# Reshaping an antibody against an AlpA family regulator

The starting design is an antibody Fv set against an AlpA family transcriptional regulator from Actinomycetes.

Target: MSEFGEFVGGAEIGRLFGISRQRVYQLTSRADFPEPVAQLAMGNVWRTEDVRGWARNHGRAMPGDDPV

Starting design: VH: QVHLVQSGAEVKEPGSSVTVSCKASGGSISDYRYSWVRQAPGQGLEWMGGIVLDYDFETSAQRFQGRVTFTADESTTTVYMDLSSLRSDDTAVYYCAREIEISEEDPGSLSENALDSWGQGTLVTVSS VL: EIVMTQSPATLSLSSGERATLSCRASRSVDDDVAWYQQKPGQAPRLLIYDASTRATGFSARFAGSGSGTEFTLTISSLQSEDSAIYYCQQDFSFRYVTFGQGTKVEIK

The predicted pose of the binder on its target:
């Protein structure tokens, strides 16, 4: 179940991955991180599915994965 | 560099709750993940969970879900851990810790959430 | 859950010897491993992060290596102040952290 809509900003990525703002900045600055679909004055916007796909391709846990 | 100062030792009855505070000095607490790690006498380190204030998000290790809550107060730069339904095996030293500042040299790593600043620890003793 | 398994449980060596501590992950954690030093009565202290990057304030005698599932901490010339318990830690799962059970290093 996705608690996120079709698009995510930096704060949504932080909650999606359970990471801090500095980690979101670090992550989204990687050359292999998905390109944003929009760049607004308030920040970049990504397609949620692209971000989830990127995480899976890098073997990372997602919300709903077994956290124990 | 942040300095983390925790509240003093506590002695608690089984079934009660405890709140441990962790005051950060040296800057805002909003941008960082603060973690709580405990250590029972003679035992290893056990990660309990953490909080990211800026995103209003907390995570707890599964064995503590339902018993632990993490909160923070930016105005006092203090993070808190509240552990309820205490048992004798909750006797431990409880540490707060903050994640390492990212390196400008290698920002592209998916580096681990290493904990480079630690509080002094708070002994919580649950009588049996 | 990602389990971090350290070996040996205790490493007893003479001053000046090379100490080798092992940490194995139950699945690949890339380079997302940190090492901590903890002396009696003290909080843990970050020693190594990203598998091989030494934290400020530690001698070049400390070196971390490995990737994937096998990680090693080496102390090239053991000194009395290195007597401590060493923990490895992963944070490959973005939101969850696990520690190894620790390796105690003793002098003689």
């Amino acid at each position: 179940m996705s608690e996120f809509g079709e698009f995510v900003g930096g704060a949504e990525i932080g909650r999606l991955f359970g990471i801090s703002r500095q980690r979101v900045y670090q992550l989204t600055s990687r050359a292999d991180f998905p390109e944003p679909v929009a760049q607004l004055a308030m920040g970049n916007v990504w397609r949620t599915e692209d971000v989830r796909g990127w995480a899976r391709n890098h073997g990372r846990a997602m919300p709903g994965d077994d956290p124990v | 560099q942040v300095h983390l100062v925790q509240s003093g030792a506590e002695v608690k009855e089984p079934g009660s709750s405890v709140t441990v505070s962790c005051k950060a000095s040296g800057g805002s607490i909003s941008d960082y993940r603060y973690s709580w790690v405990r250590q029972a006498p003679g035992q290893g380190l056990e990660w309990m969970g953490g909080i990211v204030l800026d995103y209003d998000f907390e995570t707890s290790a599964q064995r503590f879900q339902g018993r632990v809550t993490f909160t923070a107060d930016e105005s006092t730069t203090t993070v808190y851990m509240d552990l309820s339904s205490l048992r004798s095996d909750d006797t431990a030293v409880y540490y707060c810790a903050r994640e390492i500042e990212i390196s400008e040299e290698d920002p592209g790593s998916l580096s681990e959430n290493a904990l480079d600043s630690w509080g002094q620890g708070t002994l919580v003793t649950v009588s049996s | 859950e990602i389990v971090m398994t350290q070996s040996p449980a205790t490493l007893s060596l003479s001053s000046g010897e090379r100490a080798t501590l092992s940490c194995r992950a139950s699945r690949s954690v890339d380079d997302d491993v940190a090492w901590y030093q903890q002396k009696p009565g003290q909080a843990p202290r970050l020693l190594i992060y990203d598998a091989s990057t030494r934290a400020t304030g530690f001698s070049a005698r400390f070196a971390g290596s490995g990737s994937g599932t096998e990680f090693t901490l080496t102390i090239s010339s053991l000194q009395s102040e290195d007597s401590a318990i060493y923990y490895c830690q992963q944070d490959f799962s973005f939101r969850y952290v696990t520690f190894g059970q620790g390796t105690k290093v003793e002098i003689k």

All structures and binding effects here are computed, not measured. Numbering is sequential along each chain, and residues without a heavy-chain or light-chain label belong to the target.

Heavy-chain Tyr55 lies across Ala11, Gly14, Ser20, Arg21 and Val24, while heavy-chain Asp31 and Asp54 form salt bridges with Arg21. The long CDR-H3 loop follows Gln22, Arg23 and Gln26. Light-chain Asp32 pairs with Arg60, and light-chain Phe94 rests against Phe17, Ile19, Leu27 and Arg60.

## Heavy-chain p.Ile102His/p.Glu112Asp/p.Asn113Trp, light-chain p.Phe92Gln

What do these mutations do to the starting design? It ranks worse. Heavy-chain Asp112 gains salt bridges to Arg23 and Arg60, but heavy-chain His102 loses Gln22, and light-chain Gln92 no longer presses against Arg60. The losses may outweigh the new charge pairs.

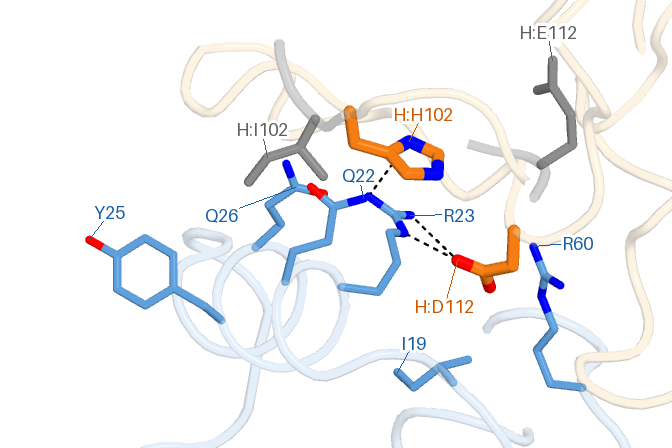
Heavy-chain p.Ile102His/p.Glu112Asp near Gln22, Arg23 and Arg60, with old side chains gray, new ones orange and target residues blue. Here and below, any dashes link polar atoms that lie close in one sampled model; the text goes by what most predictions agree on, which may be fewer bonds.

## Heavy-chain p.Glu99Asp, light-chain p.Asp32Glu/p.Phe94Asn

What if two acids swap lengths and a ring turns polar? The calculation disfavors this step. The antibody cannot be placed reliably, so any explanation is tentative. A shorter acid might miss heavy-chain Glu99's partners, Ser20, Gln22 and Arg23.

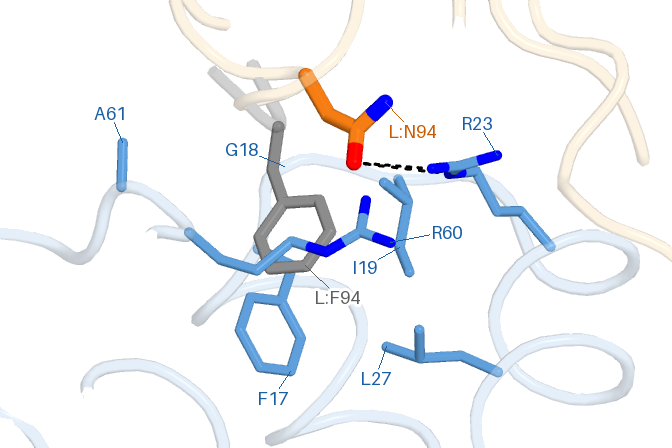
Light-chain p.Phe94Asn near Phe17, Ile19, Leu27 and Arg60.

## Heavy-chain p.Pro107Gln/p.Leu110Tyr, light-chain p.Ser93Trp/p.Phe94Asn

How does that asparagine fare in different company? The ranking stays about level, and the start remains the current lead. Light-chain Asn94 gives up most of the ring's contacts and heavy-chain Tyr110 loses Trp54 and Arg60, while light-chain Trp93 reaches Arg60. Light-chain Phe94 therefore looks replaceable.

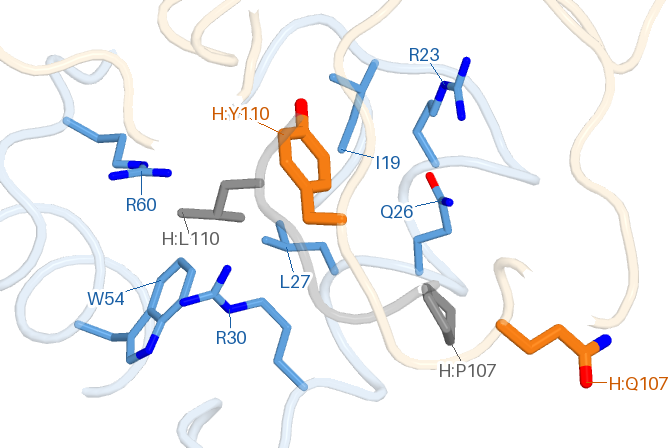
Heavy-chain p.Leu110Tyr/p.Pro107Gln near Gln26, Leu27, Arg30 and Trp54.

## Heavy-chain p.Asp54Glu/p.Ile102Leu/p.Glu112Ser

And changes to the heavy chain alone? The modelled interface improves, and this becomes the current lead. The longer heavy-chain Glu54 lies along Arg21 while keeping its salt bridge. Heavy-chain Leu102 retains Gln22 and Gln26 and adds Arg23, whose backbone hydrogen bond passes from heavy-chain position 112 to 111. A closer fit around these arginines is a plausible reason.

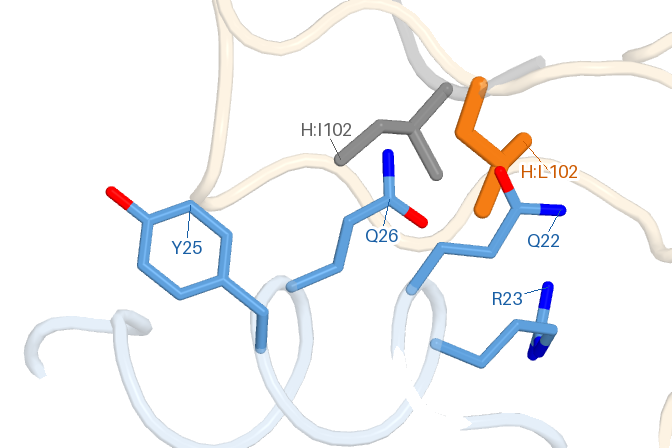
Heavy-chain p.Ile102Leu near Gln22, Arg23 and Gln26.

## Heavy-chain p.Glu99Gln, light-chain p.Ser93Asn/p.Arg95Asp

What follows from removing one charge and reversing another? The design ranks far worse, with no dependable binding geometry. Heavy-chain Glu99 hydrogen-bonds to Ser20 and Gln22 in the current lead, and light-chain Arg95 to the backbone of Arg15 and Leu16. Aspartate cannot donate such bonds, though the cause remains unresolved.

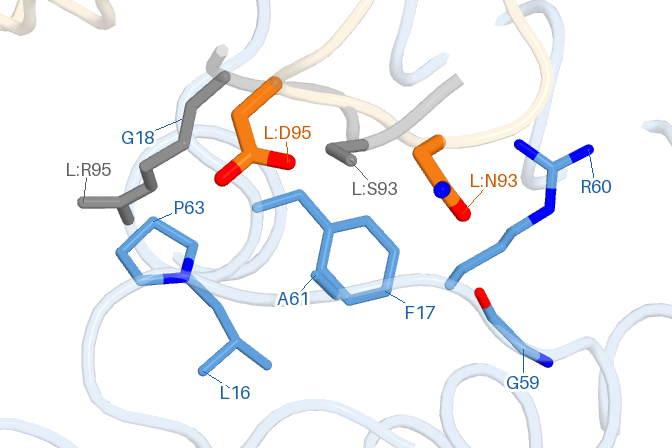
Light-chain p.Arg95Asp/p.Ser93Asn near Leu16, Ala61 and Pro63.

## Heavy-chain p.Phe57Thr, light-chain p.Phe94Ala

Suppose two rings give way to small side chains? The modelled interaction gets stronger, and both mutations are kept. Heavy-chain Thr57 meets Arg15 instead of Gly18, and light-chain Ala94 retains only Leu27. The antibody shifts: light-chain Asp30 and Asp32 now pair with Arg30, and the salt bridge to Arg60 goes. Less bulk may permit this new seating.

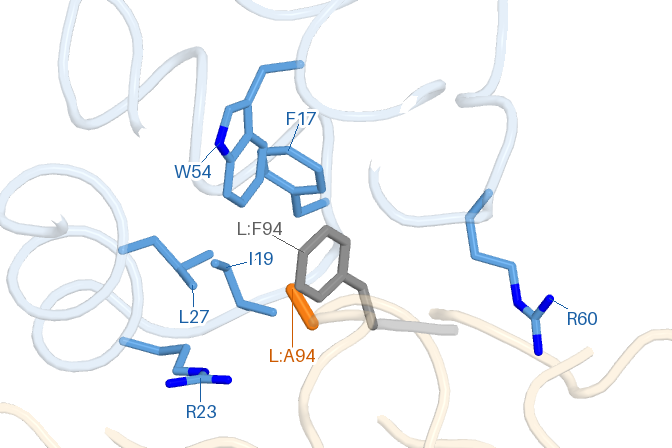
Light-chain p.Phe94Ala near Phe17, Ile19, Leu27 and Trp54.

## Heavy-chain p.Ile100Leu, light-chain p.Arg95Pro

How do a leucine and a proline compare with the current lead? They rank worse. Heavy-chain Leu100 preserves the backbone bond to Gln22, but light-chain Pro95 cannot hydrogen-bond to Leu16 and Phe17. Heavy-chain Arg33 also loses Gly18, and light-chain Asp32 loses Arg30, so the cost may be spread across the interface.

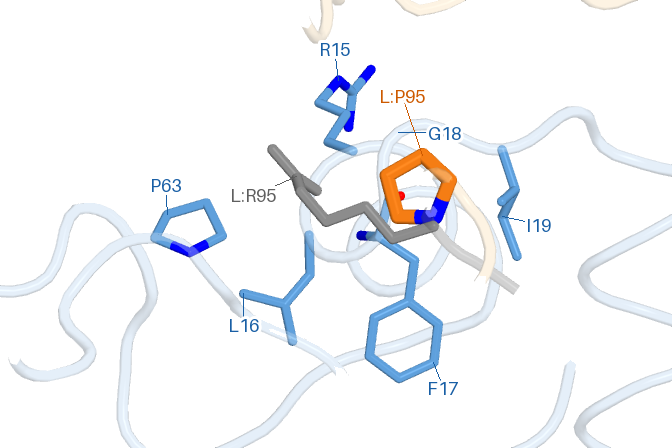
Light-chain p.Arg95Pro near Leu16, Phe17 and Gly18.

## Heavy-chain p.Tyr32Trp/p.Val52Met/p.Leu102Tyr, light-chain p.Asp30Glu

What happens when all the mutated side chains grow? The calculation strongly disfavors the result and finds no trustworthy placement. Heavy-chain Val52 already sits against Ile19 and Ser20, and heavy-chain Leu102 against Gln22 and Gln26, so crowding is one possibility.

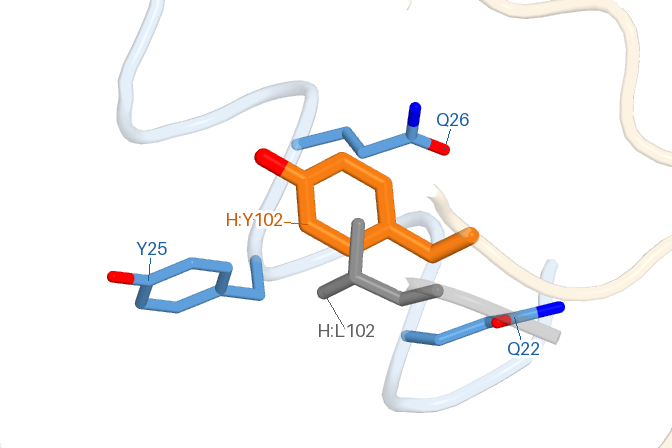
Heavy-chain p.Leu102Tyr near Gln22, Tyr25 and Gln26.

## Heavy-chain p.Pro107Trp/p.Gly108Pro, light-chain p.Asp30Glu/p.Asp32Glu

What about longer acids alongside a remodelled CDR-H3? This ranks better and takes over as the current lead. Light-chain Glu32 reaches Arg23 and Arg60 as well as Arg30, which light-chain Glu30 still holds. Heavy-chain Trp107 engages Gln22 and Tyr25 from a previously idle position. Each glutamate appeared earlier in a disfavored step, so context probably matters.

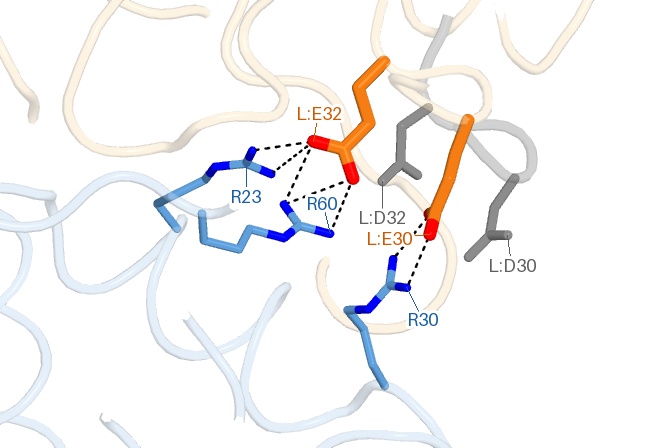
Light-chain p.Asp32Glu/p.Asp30Glu near Arg23, Arg30 and Arg60.

## Heavy-chain p.Glu54Tyr/p.Leu102Ala

Where does exchanging an acid for a ring and trimming a leucine leave the design? The modelled interaction gets weaker. Heavy-chain Tyr54 touches Arg21 but cannot form a salt bridge, and heavy-chain Ala102 keeps only its backbone bond to Gln22. Either loss could matter.

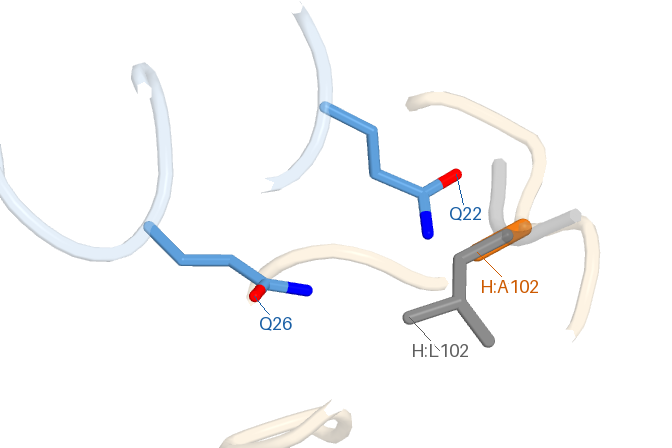
Heavy-chain p.Leu102Ala near Gln22 and Gln26.

## Heavy-chain p.Tyr32Phe/p.Arg33Ala/p.Leu115Phe, light-chain p.Arg95Pro

And if two binder arginines go together? The calculation favors this step, which becomes the current lead. Their hydrogen bonds to the target's backbone disappear, but light-chain Pro95 settles against Gly18 and Pro63, and light-chain Glu30 gains Arg60. The new phenylalanines make little or no contact. Less positive charge may suit this arginine-rich surface, although the proline's earlier result suggests it depends on its companions.

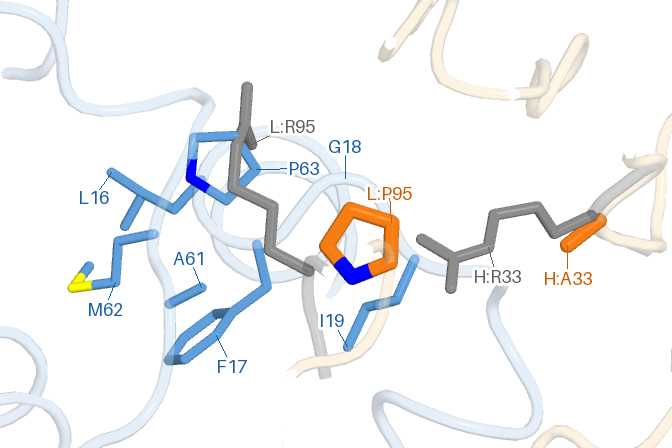
Light-chain p.Arg95Pro and heavy-chain p.Arg33Ala near Leu16, Gly18 and Pro63.

## Heavy-chain p.Glu54Pro/p.Thr57Val/p.Ile100Val, light-chain p.Ala94Pro

What comes of prolines and valines here? The modelled interface deteriorates sharply. Light-chain Pro94 gains nonpolar contacts, but heavy-chain Pro54 abandons Arg21, and neighboring heavy-chain Tyr55 loses Ala11, Ser20 and Arg21. Proline may distort CDR-H2, and a new salt bridge from heavy-chain Glu104 to Arg21 apparently cannot compensate.

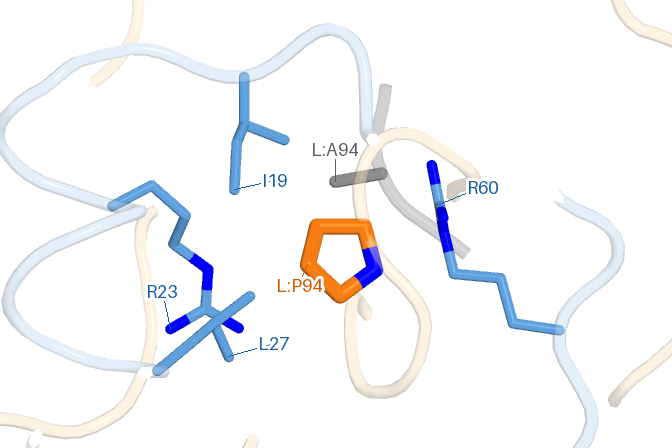
Light-chain p.Ala94Pro near Ile19, Arg23 and Leu27.

## Heavy-chain p.Tyr55Phe/p.Trp107Tyr/p.Leu110Tyr, light-chain p.Arg27His

How does this set of aromatic substitutions fare? The modelled interaction is essentially unchanged, so the current lead stays. Heavy-chain Phe55 keeps the tyrosine's partners, suggesting that the ring matters more than the hydroxyl. Heavy-chain Tyr107 still covers Gln22 and Tyr25, while light-chain His27 loses the bond to Gly59.

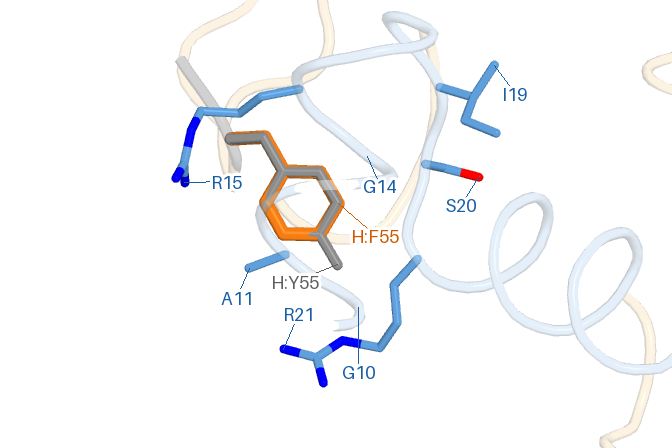
Heavy-chain p.Tyr55Phe near Ala11, Gly14, Arg15, Ser20 and Arg21.

## Heavy-chain p.Val52Trp/p.Tyr55Asp/p.Thr57Trp/p.Ser111Glu

What do two tryptophans and two acids bring? A far worse ranking. Heavy-chain Glu111 pairs with Arg23, Arg30 and Arg60, yet heavy-chain Asp55 merely grazes the surface the ring covered. Heavy-chain Trp52 loses Ile19, and heavy-chain Trp57 loses Arg15. Added salt bridges seem a poor substitute for a fitted CDR-H2.

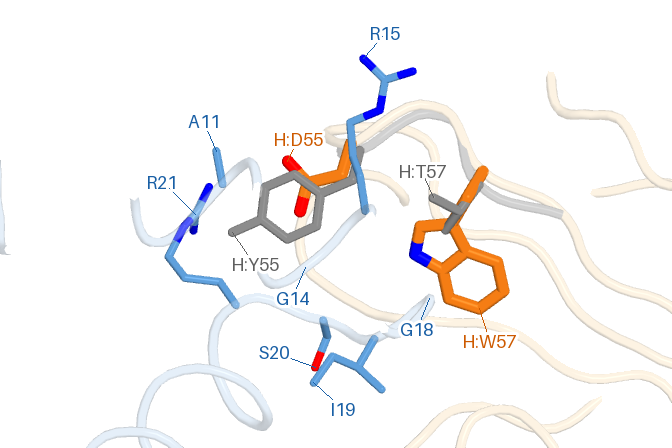
Heavy-chain p.Tyr55Asp/p.Thr57Trp near Ala11, Gly14, Arg15 and Gly18.

## Heavy-chain p.Tyr34Trp/p.Ile100Leu/p.Ser109Lys

What is the effect of this trio? The design ranks about the same and is not carried forward. Heavy-chain positions 34 and 109 make no lasting target contact before or after. Heavy-chain Leu100 again binds Gln22 through its backbone, which probably explains the tolerance.

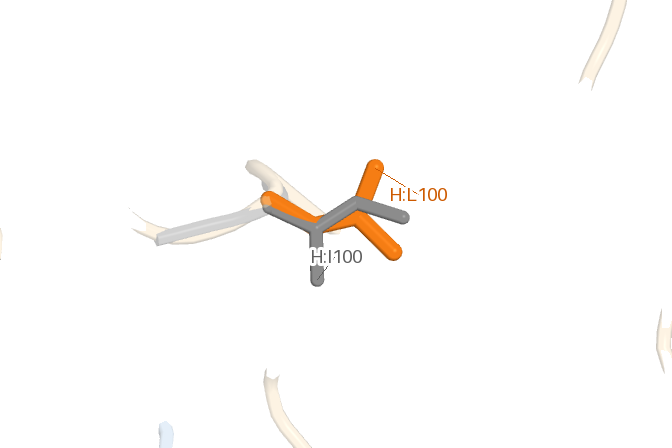
Heavy-chain p.Ile100Leu, with no target residue near enough to draw.

## The resulting design and the target's preferences

The best design is the one formed by the step containing heavy-chain p.Arg33Ala. It ranks far better than the start, and its interface is predicted with confidence.

Final design: VH: QVHLVQSGAEVKEPGSSVTVSCKASGGSISDFAYSWVRQAPGQGLEWMGGIVLEYDTETSAQRFQGRVTFTADESTTTVYMDLSSLRSDDTAVYYCAREIELSEEDWPSLSSNAFDSWGQGTLVTVSS VL: EIVMTQSPATLSLSSGERATLSCRASRSVEDEVAWYQQKPGQAPRLLIYDASTRATGFSARFAGSGSGTEFTLTISSLQSEDSAIYYCQQDFSAPYVTFGQGTKVEIK

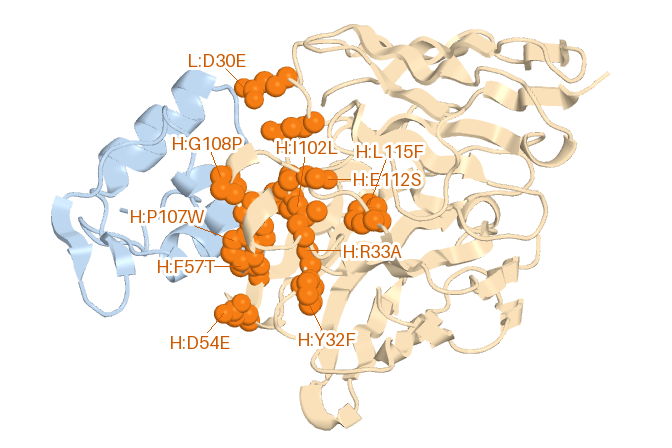
The final complex, with the target pale blue, the binder pale orange and side chains differing from the start as orange spheres.

Because mutations arrive in groups, individual preferences remain inferences. In the heavy chain, the predictions favor an aromatic ring at 55, glutamate at 54 beside Arg21, and compact residues at 52 and 57. Along Ser20, Gln22 and Tyr25, they favor heavy-chain Glu99, a leucine-sized side chain at 102 and a ring at 107, with heavy-chain position 100 contributing through its backbone.

In the light chain, they favor glutamates at 30 and 32 facing the cluster of Arg23, Arg30 and Arg60, and a small residue at 94. Light-chain Phe92 stays against Arg60, and light-chain Pro95 is favored in a combination that also removes heavy-chain Arg33.

The predictions argue against bulk at heavy-chain 52, removing the acid at heavy-chain 54 or the ring at 55, and buying extra salt bridges at the expense of close packing.